The site on the target, a bacterial SCP orthologue domain-containing protein from Actinomycetota, posed a problem of mixed chemistry. Its helices and loops presented aliphatic side chains, prolines and a tryptophan alongside arginines and polar groups, so a nanobody had to fit a surface that was partly oily and partly hydrophilic. All structures and binding effects described here were computed with a model rather than measured.

The target sequence, possibly one domain of the protein, was: MAARRSIDPAKTRAAVSSLAEWLRDPGRRPEPGRSELGDAVRLTARTLAAVAPGSSVEVRVPPFVAVQCISGPEHRRGNPPNVVETDARTWLLLATGLQTVTDAAATGALQLSGSRAGEIGQWLPLVAIDGG

The starting nanobody (VHH) was: QVQLQESGGGLVEAGGSLRLSCLGSGLISSLNRVGWFRQAPGKEREFVASIIPIMDVPNYADSVKGRFTISRDNAKNTVYLQMSSLKPEDTAVYYCAGEDSRGNSVWGQGTQVTVSS

Backbone model:
């Protein structure tokens, strides 16, 4: 909670930008190292939690991070939780706006559970990257 | 709490340009999100553009992409909406609005934009 204002936009942009060519065309570049990938995923997910604070939606990007975000009623026992789950590359495509929530969900790469899970789209993209 | 004040509305011919300004009484950078909505007579209010100040990332409604640009000037504590290639259907009251750190909405009073042929 107290660390919400510790968003580092420059560090977050740098971490994502270092992966930009791989994000746009994974055949052009080798997969990033786990540390580089994890840093980018954690920085962007924590940025979402900071700019859209709340506990209404959980975003899971295993194995790197899970965050709570978006204001409103918290999940209560007996109600379905609002969960977004996806892999690291799909998460970074969403965070940069290279792919939409609708398109990622249609392919099955993004799993949405609960009636409010799709609301994360209102906060995307989080990071601008330069053209390739 | 931040208060928002719009200016720059007016009458402009179709195809013309206009820049709206939104001045904050407190730091606009303290808002989680700030942007522009519009409401034409007899229609529901609709989203136009927004920006997440800390990340400086804009988002646009499909109807205005390529014609409108949202930007900020931190030194002036102001958010701008640069409107180009204006059409009669862009005629509306334009509101500056945002969400504070607690998720509460803040709204300006609105400024009229009228696009004539």
């Amino acid at each position: 909670m107290a660390a919400r204002r510790s968003i580092d936009p420059a560090k977050t942009r740098a971490a994502v930008s270092s992966l930009a060519e791989w994000l746009r065309d994974p055949g052009r570049r080798p997969e990033p190292g786990r540390s580089e990938l994890g840093d980018a995923v954690r920085l962007t997910a924590r940025t979402l939690a900071a700019v859209a604070p709340g506990s209404s939606v959980e975003v899971r990007v295993p194995p790197f991070v899970a965050v709570q975000c978006i204001s409103g009623p918290e999940h209560r026992r007996g109600n379905p939780p609002n969960v977004v789950e996806t892999d690291a590359r799909t998460w970074l495509l969403l965070a940069t706006g290279l792919q939409t929530v609708t398109d990622a969900a249609a392919t099955g790469a993004l799993q949405l559970s609960g009636s409010r899970a799709g609301e994360i789209g209102q906060w995307l993209p989080l990071v601008a990257i330069d053209g390739g | 709490q931040v208060q928002l004040q719009e200016s720059g509305g007016g009458l402009v011919e179709a195809g013309g340009s206009l820049r709206l300004s939104c001045l904050g009484s407190g730091l606009i950078s303290s808002l989680n999100r700030v942007g522009w909505f519009r409401q034409a007579p007899g229609k529901e209010r609709e989203f136009v553009a927004s920006i997440i100040p800390i990340m400086d990332v804009p988002n646009y409604a499909d109807s205005v992409k390529g014609r409108f640009t949202i930007s900020r000037d931190n030194a002036k504590n102001t958010v701008y909406l640069q409107m180009s290639s204006l059409k009669p259907e862009d005629t509306a009251v334009y509101y500056c609005a945002g969400e504070d750190s607690r998720g509460n909405s803040v709204w300006g009073q609105g400024t009229q934009v009228t696009v004539s042929s």

Residues were numbered sequentially along each chain, without an antibody numbering scheme. Every substitution was made in the binder, on the best design so far, termed the working design.

The first mutant combined N32→L in CDR1, P53→I in CDR2 and E99→V in CDR3, and predicted affinity increased. L32 gave up the asparagine's hydrogen bonds to target R4 and the V51 backbone, and lay against target A50 instead of V51 and W123. Position 99 moved from target W123 to target P53, while binder position 53 made no steady contact before or after. Nonpolar side chains may have suited this patch, but the pose also shifted, and no substitution could be credited alone. All three entered the working design.

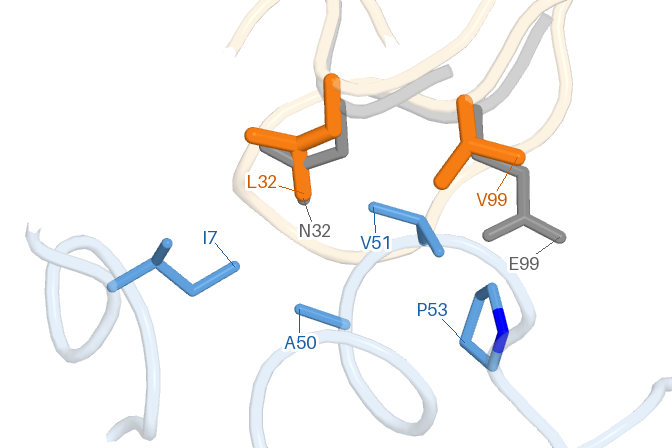
N32→L and E99→V near target I7, A50, V51 and P53, with the old binder laid onto the new pose, old side chains gray, new ones orange and target residues blue. The close-ups each come from a single predicted structure, whose polar contacts are dashed; the text follows the consensus of the predictions, so the two can differ.

With I54→L, V99→N and S101→N, the modelled interaction became much weaker. In CDR2, L54 kept target I7 but lost P9. In CDR3, N99 left target P53 and only grazed W123, and N101 lost the serine's contact with target R4. Thinner packing at several points was a plausible cause, and the mutant was set aside.

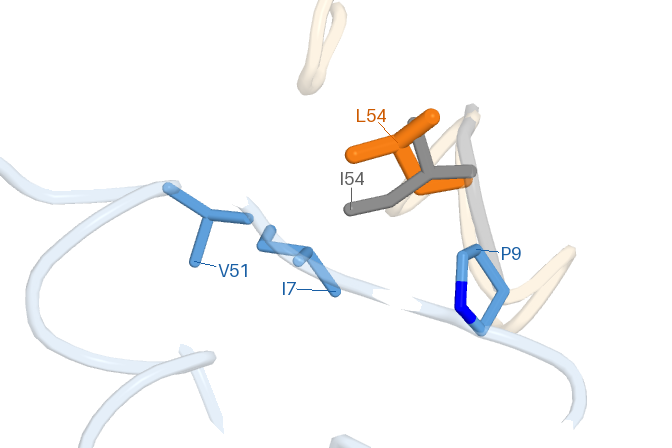
I54→L beside target I7, P9 and V51.

A mutant carrying L32→R, S50→T and V57→I was predicted to bind far more weakly. R32 added a hydrogen bond to the target A50 backbone, T50 in CDR2 met target W123 more fully, and I57 extended along target P125–V127 to A128. However, binder framework residue F47 lost target W123, and binder I54 lost target P9. The contacts did not clearly explain so large a decline.

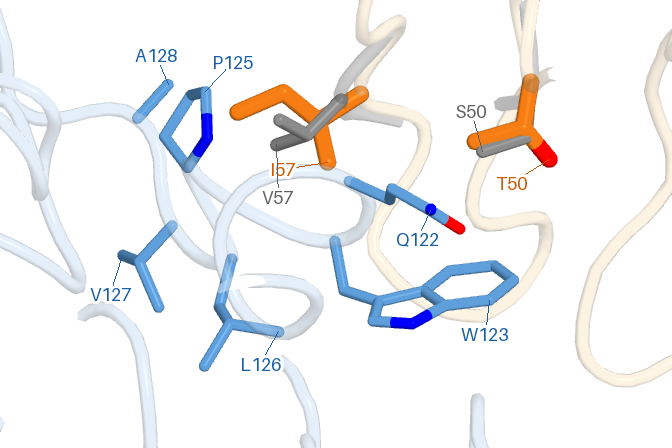
V57→I and S50→T with target Q122, W123 and P125–A128.

The CDR2 pair V57→M and N59→V was computed to be strongly unfavorable. M57 kept the valine's loop contacts and reached target A128, but V59 could not form the asparagine's hydrogen bond to the target Q122 backbone. Binder L32 and R33 also lost their contacts with target A50 and V51, respectively. These losses may have outweighed the added packing.

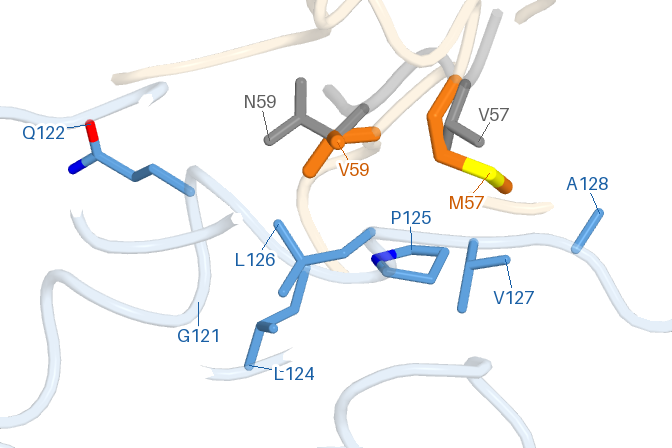
V57→M and N59→V along target Q122 and L124–A128.

After I54→W, N59→Q and V99→Y, predicted affinity decreased sharply. The original residues had touched target I7 and P9, Q122 and W123, and P53, respectively. The mutant could not be placed reliably on the target, so its contacts were unknown. All three side chains grew, making crowding one possible explanation.

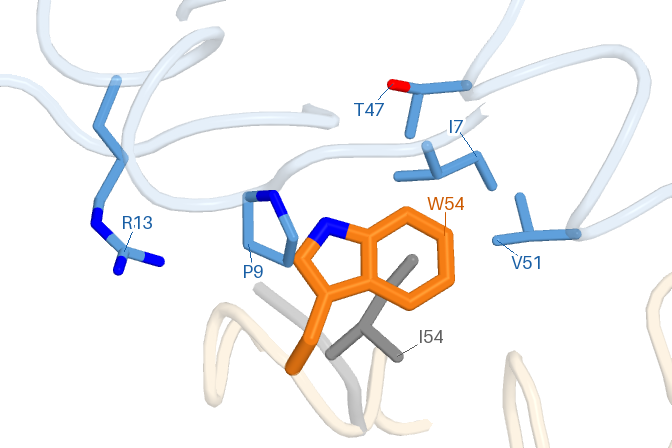
I54→W near target I7, P9, R13, T47 and V51, with the mutant laid onto the earlier design's pose.

With R33→A in CDR1 and M55→F in CDR2, the modelled interaction became stronger. F55 kept the methionine's contacts with target P9, T12 and V127 and added R13, T47 and L126, suggesting that a broad, rigid ring filled the space between helices and loop more completely. A33 still touched target V51 but lost the arginine's hydrogen bond to that backbone and its packing against W123. Binder N59 gained a hydrogen bond to the target P125 backbone. The effects of the two substitutions were not separated, and both were carried into the working design.

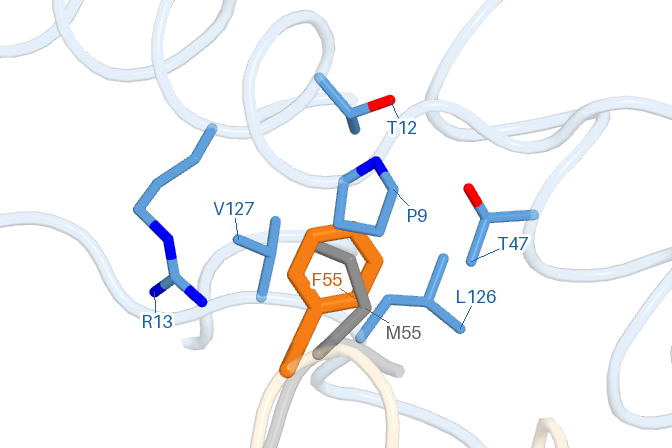
M55→F among target P9, T12, R13, T47, L126 and V127.

A33→K together with F55→D was computed to be highly unfavorable. No dependable pose emerged to compare with the earlier packing of A33 against target V51 and of F55 in its pocket. Both substitutions put charge where nonpolar groups had been, and the cost of stripping water from those charges may have outweighed any attraction between the aspartate and target R13.

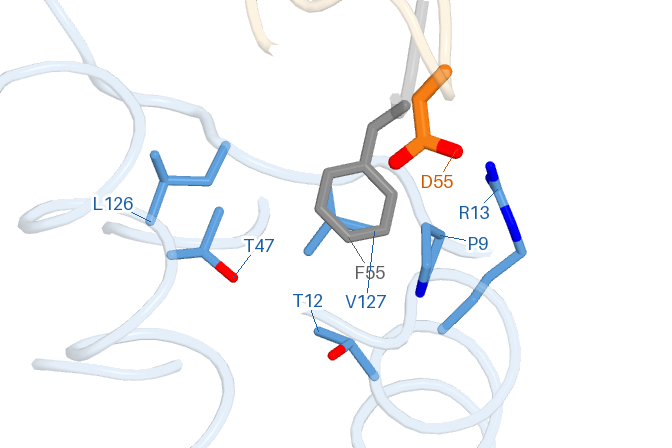
F55→D among target P9, T12, R13, T47, L126 and V127, with the mutant laid onto the earlier design's pose.

The mutant bearing I52→V, F55→L and R102→D was predicted to bind much more weakly. In the working design, I52 and F55 both rested against target L126, while R102 in CDR3 only brushed target R5. The new binding geometry was uncertain. Shrinking two CDR2 side chains might have left a gap, although the charge reversal could also have contributed.

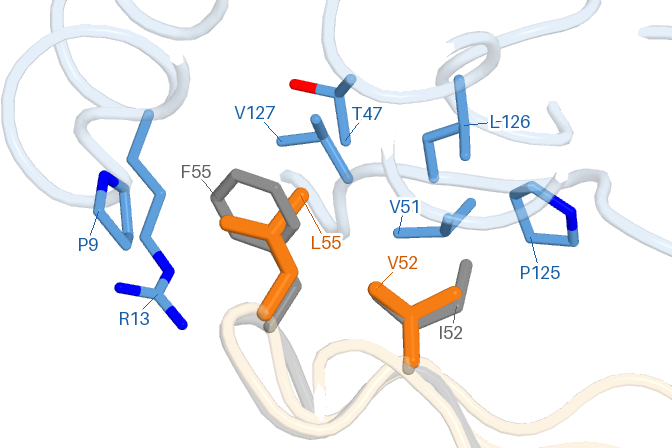
F55→L and I52→V near target P9, R13, T47, V51 and L126.

When L32→V, F55→M and V99→Q were introduced, predicted affinity decreased greatly. M55 retained target P9, T12 and T47 but lost R13, L126 and V127. V32 touched target V51 instead of A50, and Q99 left target V51 and P53 for W123. Binder N59 also lost its hydrogen bond to target P125, consistent with a looser hold on that loop.

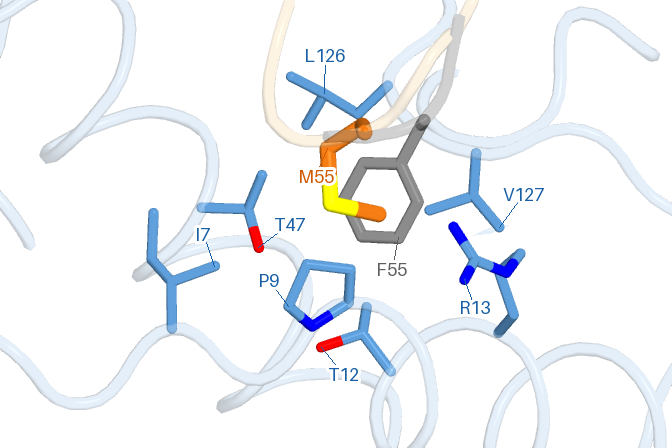
F55→M with target P9, T12, R13, T47, L126 and V127.

Combining L32→N, F55→M and V99→T made the modelled interaction far weaker. N32 and T99, replacing residues that had only packed, formed hydrogen bonds to the backbone of target A50 and V51, respectively. M55 lacked the ring's contacts with target R13 and T47, and the bond from binder N59 to target P125 disappeared. The new hydrogen bonds apparently did not compensate, perhaps because they merely replaced bonds to water.

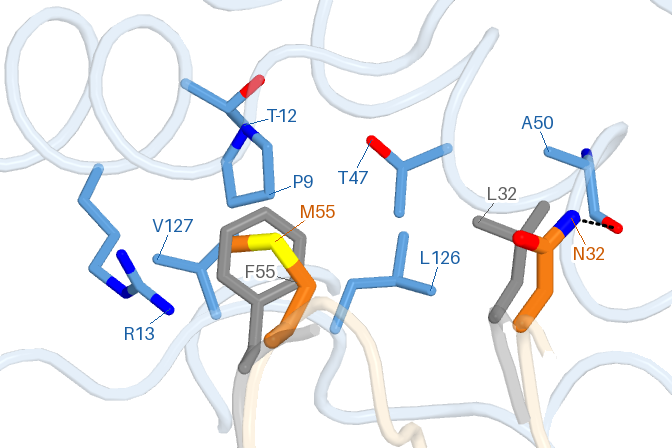
F55→M and L32→N near target P9, R13, T47, A50 and L126.

I54→D paired with F55→M was computed to be markedly unfavorable. D54 touched target P9 instead of I7, bringing a carboxylate beside a nonpolar ring, and M55 no longer reached target R13, T47 or L126. Each return to methionine had thus accompanied a large predicted loss, which pointed to the phenylalanine's importance without isolating it.

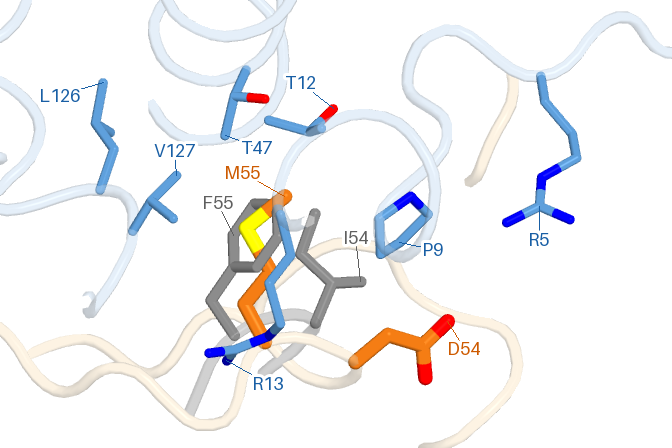
F55→M and I54→D near target R5, P9, R13, T47 and L126.

The L32→Y and V57→N mutant was predicted to bind far more weakly. Y32 reached beyond target A50, packing against R5, I7 and V51 and hydrogen bonding to the backbone of R5, S6 and I7. N57 lost the valine's packing along target P125–V127 and bonded to the P125 backbone, which binder N59 ceased to do. Nonpolar coverage of this loop may have mattered more than the tyrosine's added contacts.

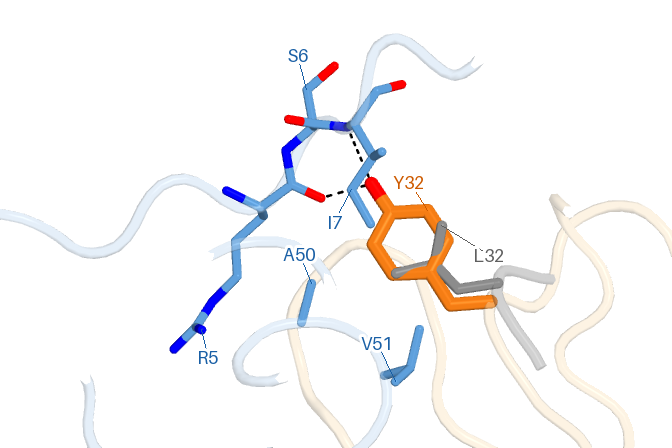
L32→Y beside target R5, S6, I7, A50 and V51.

With I52→L, S101→R and G103→F, predicted affinity decreased steeply. L52 kept target L126 and added V51 and W123. F103 met target R4 and A50, whereas the glycine had only skimmed target P53, and R101 lost the serine's faint contact with target R5. Meanwhile, binder A33 and V99 lost target V51, and binder I54 lost target I7, suggesting that the new packing displaced more useful contacts.

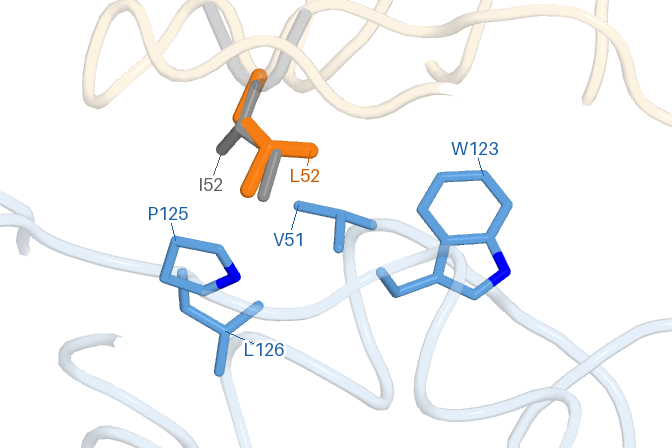
I52→L among target V51, W123, P125 and L126.

F55→V, V57→L and G103→R together left the modelled interaction much weaker. The complex was too uncertain for contacts to be assigned. Valine probably could not span the pocket that F55 had occupied, and leucine may have fitted target P125–V127 less well than V57. The arginine also added positive charge near a site already bearing arginines.

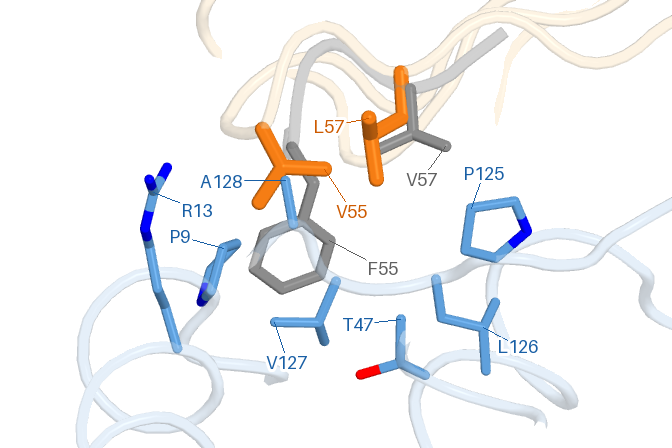
F55→V and V57→L near target P9, R13, T47 and P125–A128.

S50→P with S101→A was computed to be unfavorable, though less severely than the other rejected mutants. P50 lay against target W123 as the serine had, and A101 exchanged a marginal contact with target R5 for a hydrogen bond from its own backbone to target R4. These contacts did not account for the decline; proline may have strained the binder's backbone.

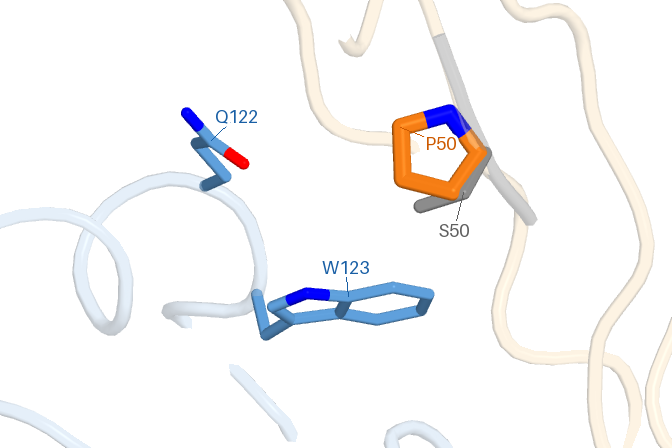
S50→P beside target Q122 and W123.

The mutant with N59→L and R102→Q was predicted to bind much more weakly. L59 lay along target W123, L124 and P125 but lost the Q122 contact and the hydrogen bond to the P125 backbone. Position 102 remained peripheral, brushing target R4 instead of R5. The missing hydrogen bond therefore seemed the likelier cause, and the working design was retained.

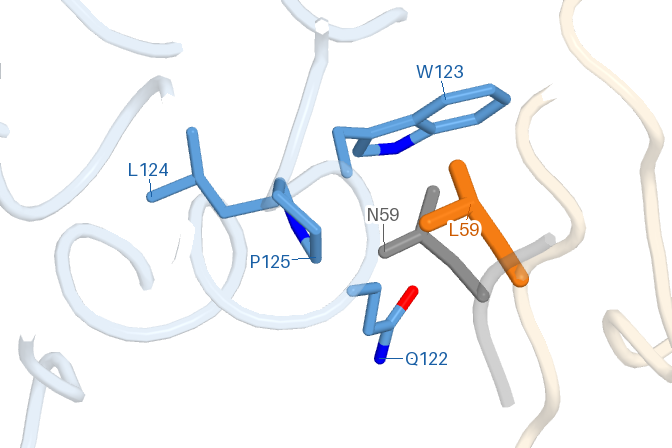
N59→L along target Q122, W123, L124 and P125.

The best design overall carried N32→L, R33→A, P53→I, M55→F and E99→V. It had a confidently modelled interface and was predicted to bind far more tightly than the starting nanobody.

Its sequence was: QVQLQESGGGLVEAGGSLRLSCLGSGLISSLLAVGWFRQAPGKEREFVASIIIIFDVPNYADSVKGRFTISRDNAKNTVYLQMSSLKPEDTAVYYCAGVDSRGNSVWGQGTQVTVSS

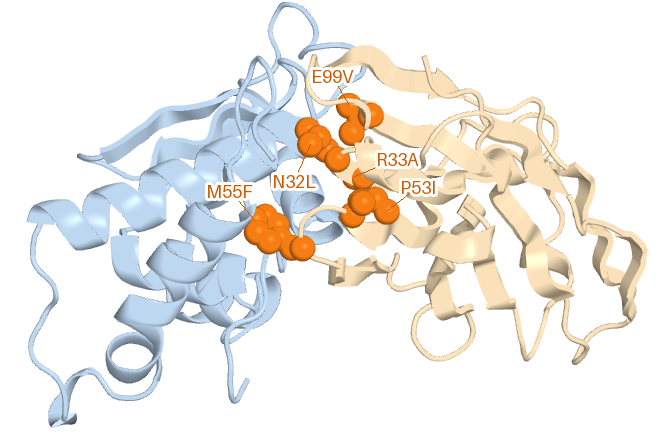
The whole final complex, with the target pale blue, the binder pale orange and the side chains that differ from the start as orange spheres.

The predictions favored a largely nonpolar interface centered on CDR2, although every mutant combined substitutions and individual preferences remained inferences. Binder position 55 was best served by an aromatic ring bridging target P9, T12, R13, T47, L126 and V127. Around it, the favored residues were β-branched and aliphatic: I52 against target L126, I54 against target I7 and V57 along target P125–V127. Position 59 called for a short polar amide able to bond to the target backbone, with binder F47 and S50 covering target Q122 and W123. In CDR1 and CDR3, the aliphatic L32, A33 and V99 suited the patch formed by target A50, V51 and P53.

The predictions disfavored mutants with smaller, more flexible or charged residues at binder position 55, polar or charged replacements at 32, 33, 54, 57 or 99, or any tested replacement of N59. Even conservative aliphatic exchanges at 52, 54 and 57 appeared only in mutants with weaker predicted binding. Added hydrogen bonds or bulk brought no predicted gain when they came at the expense of the established packing.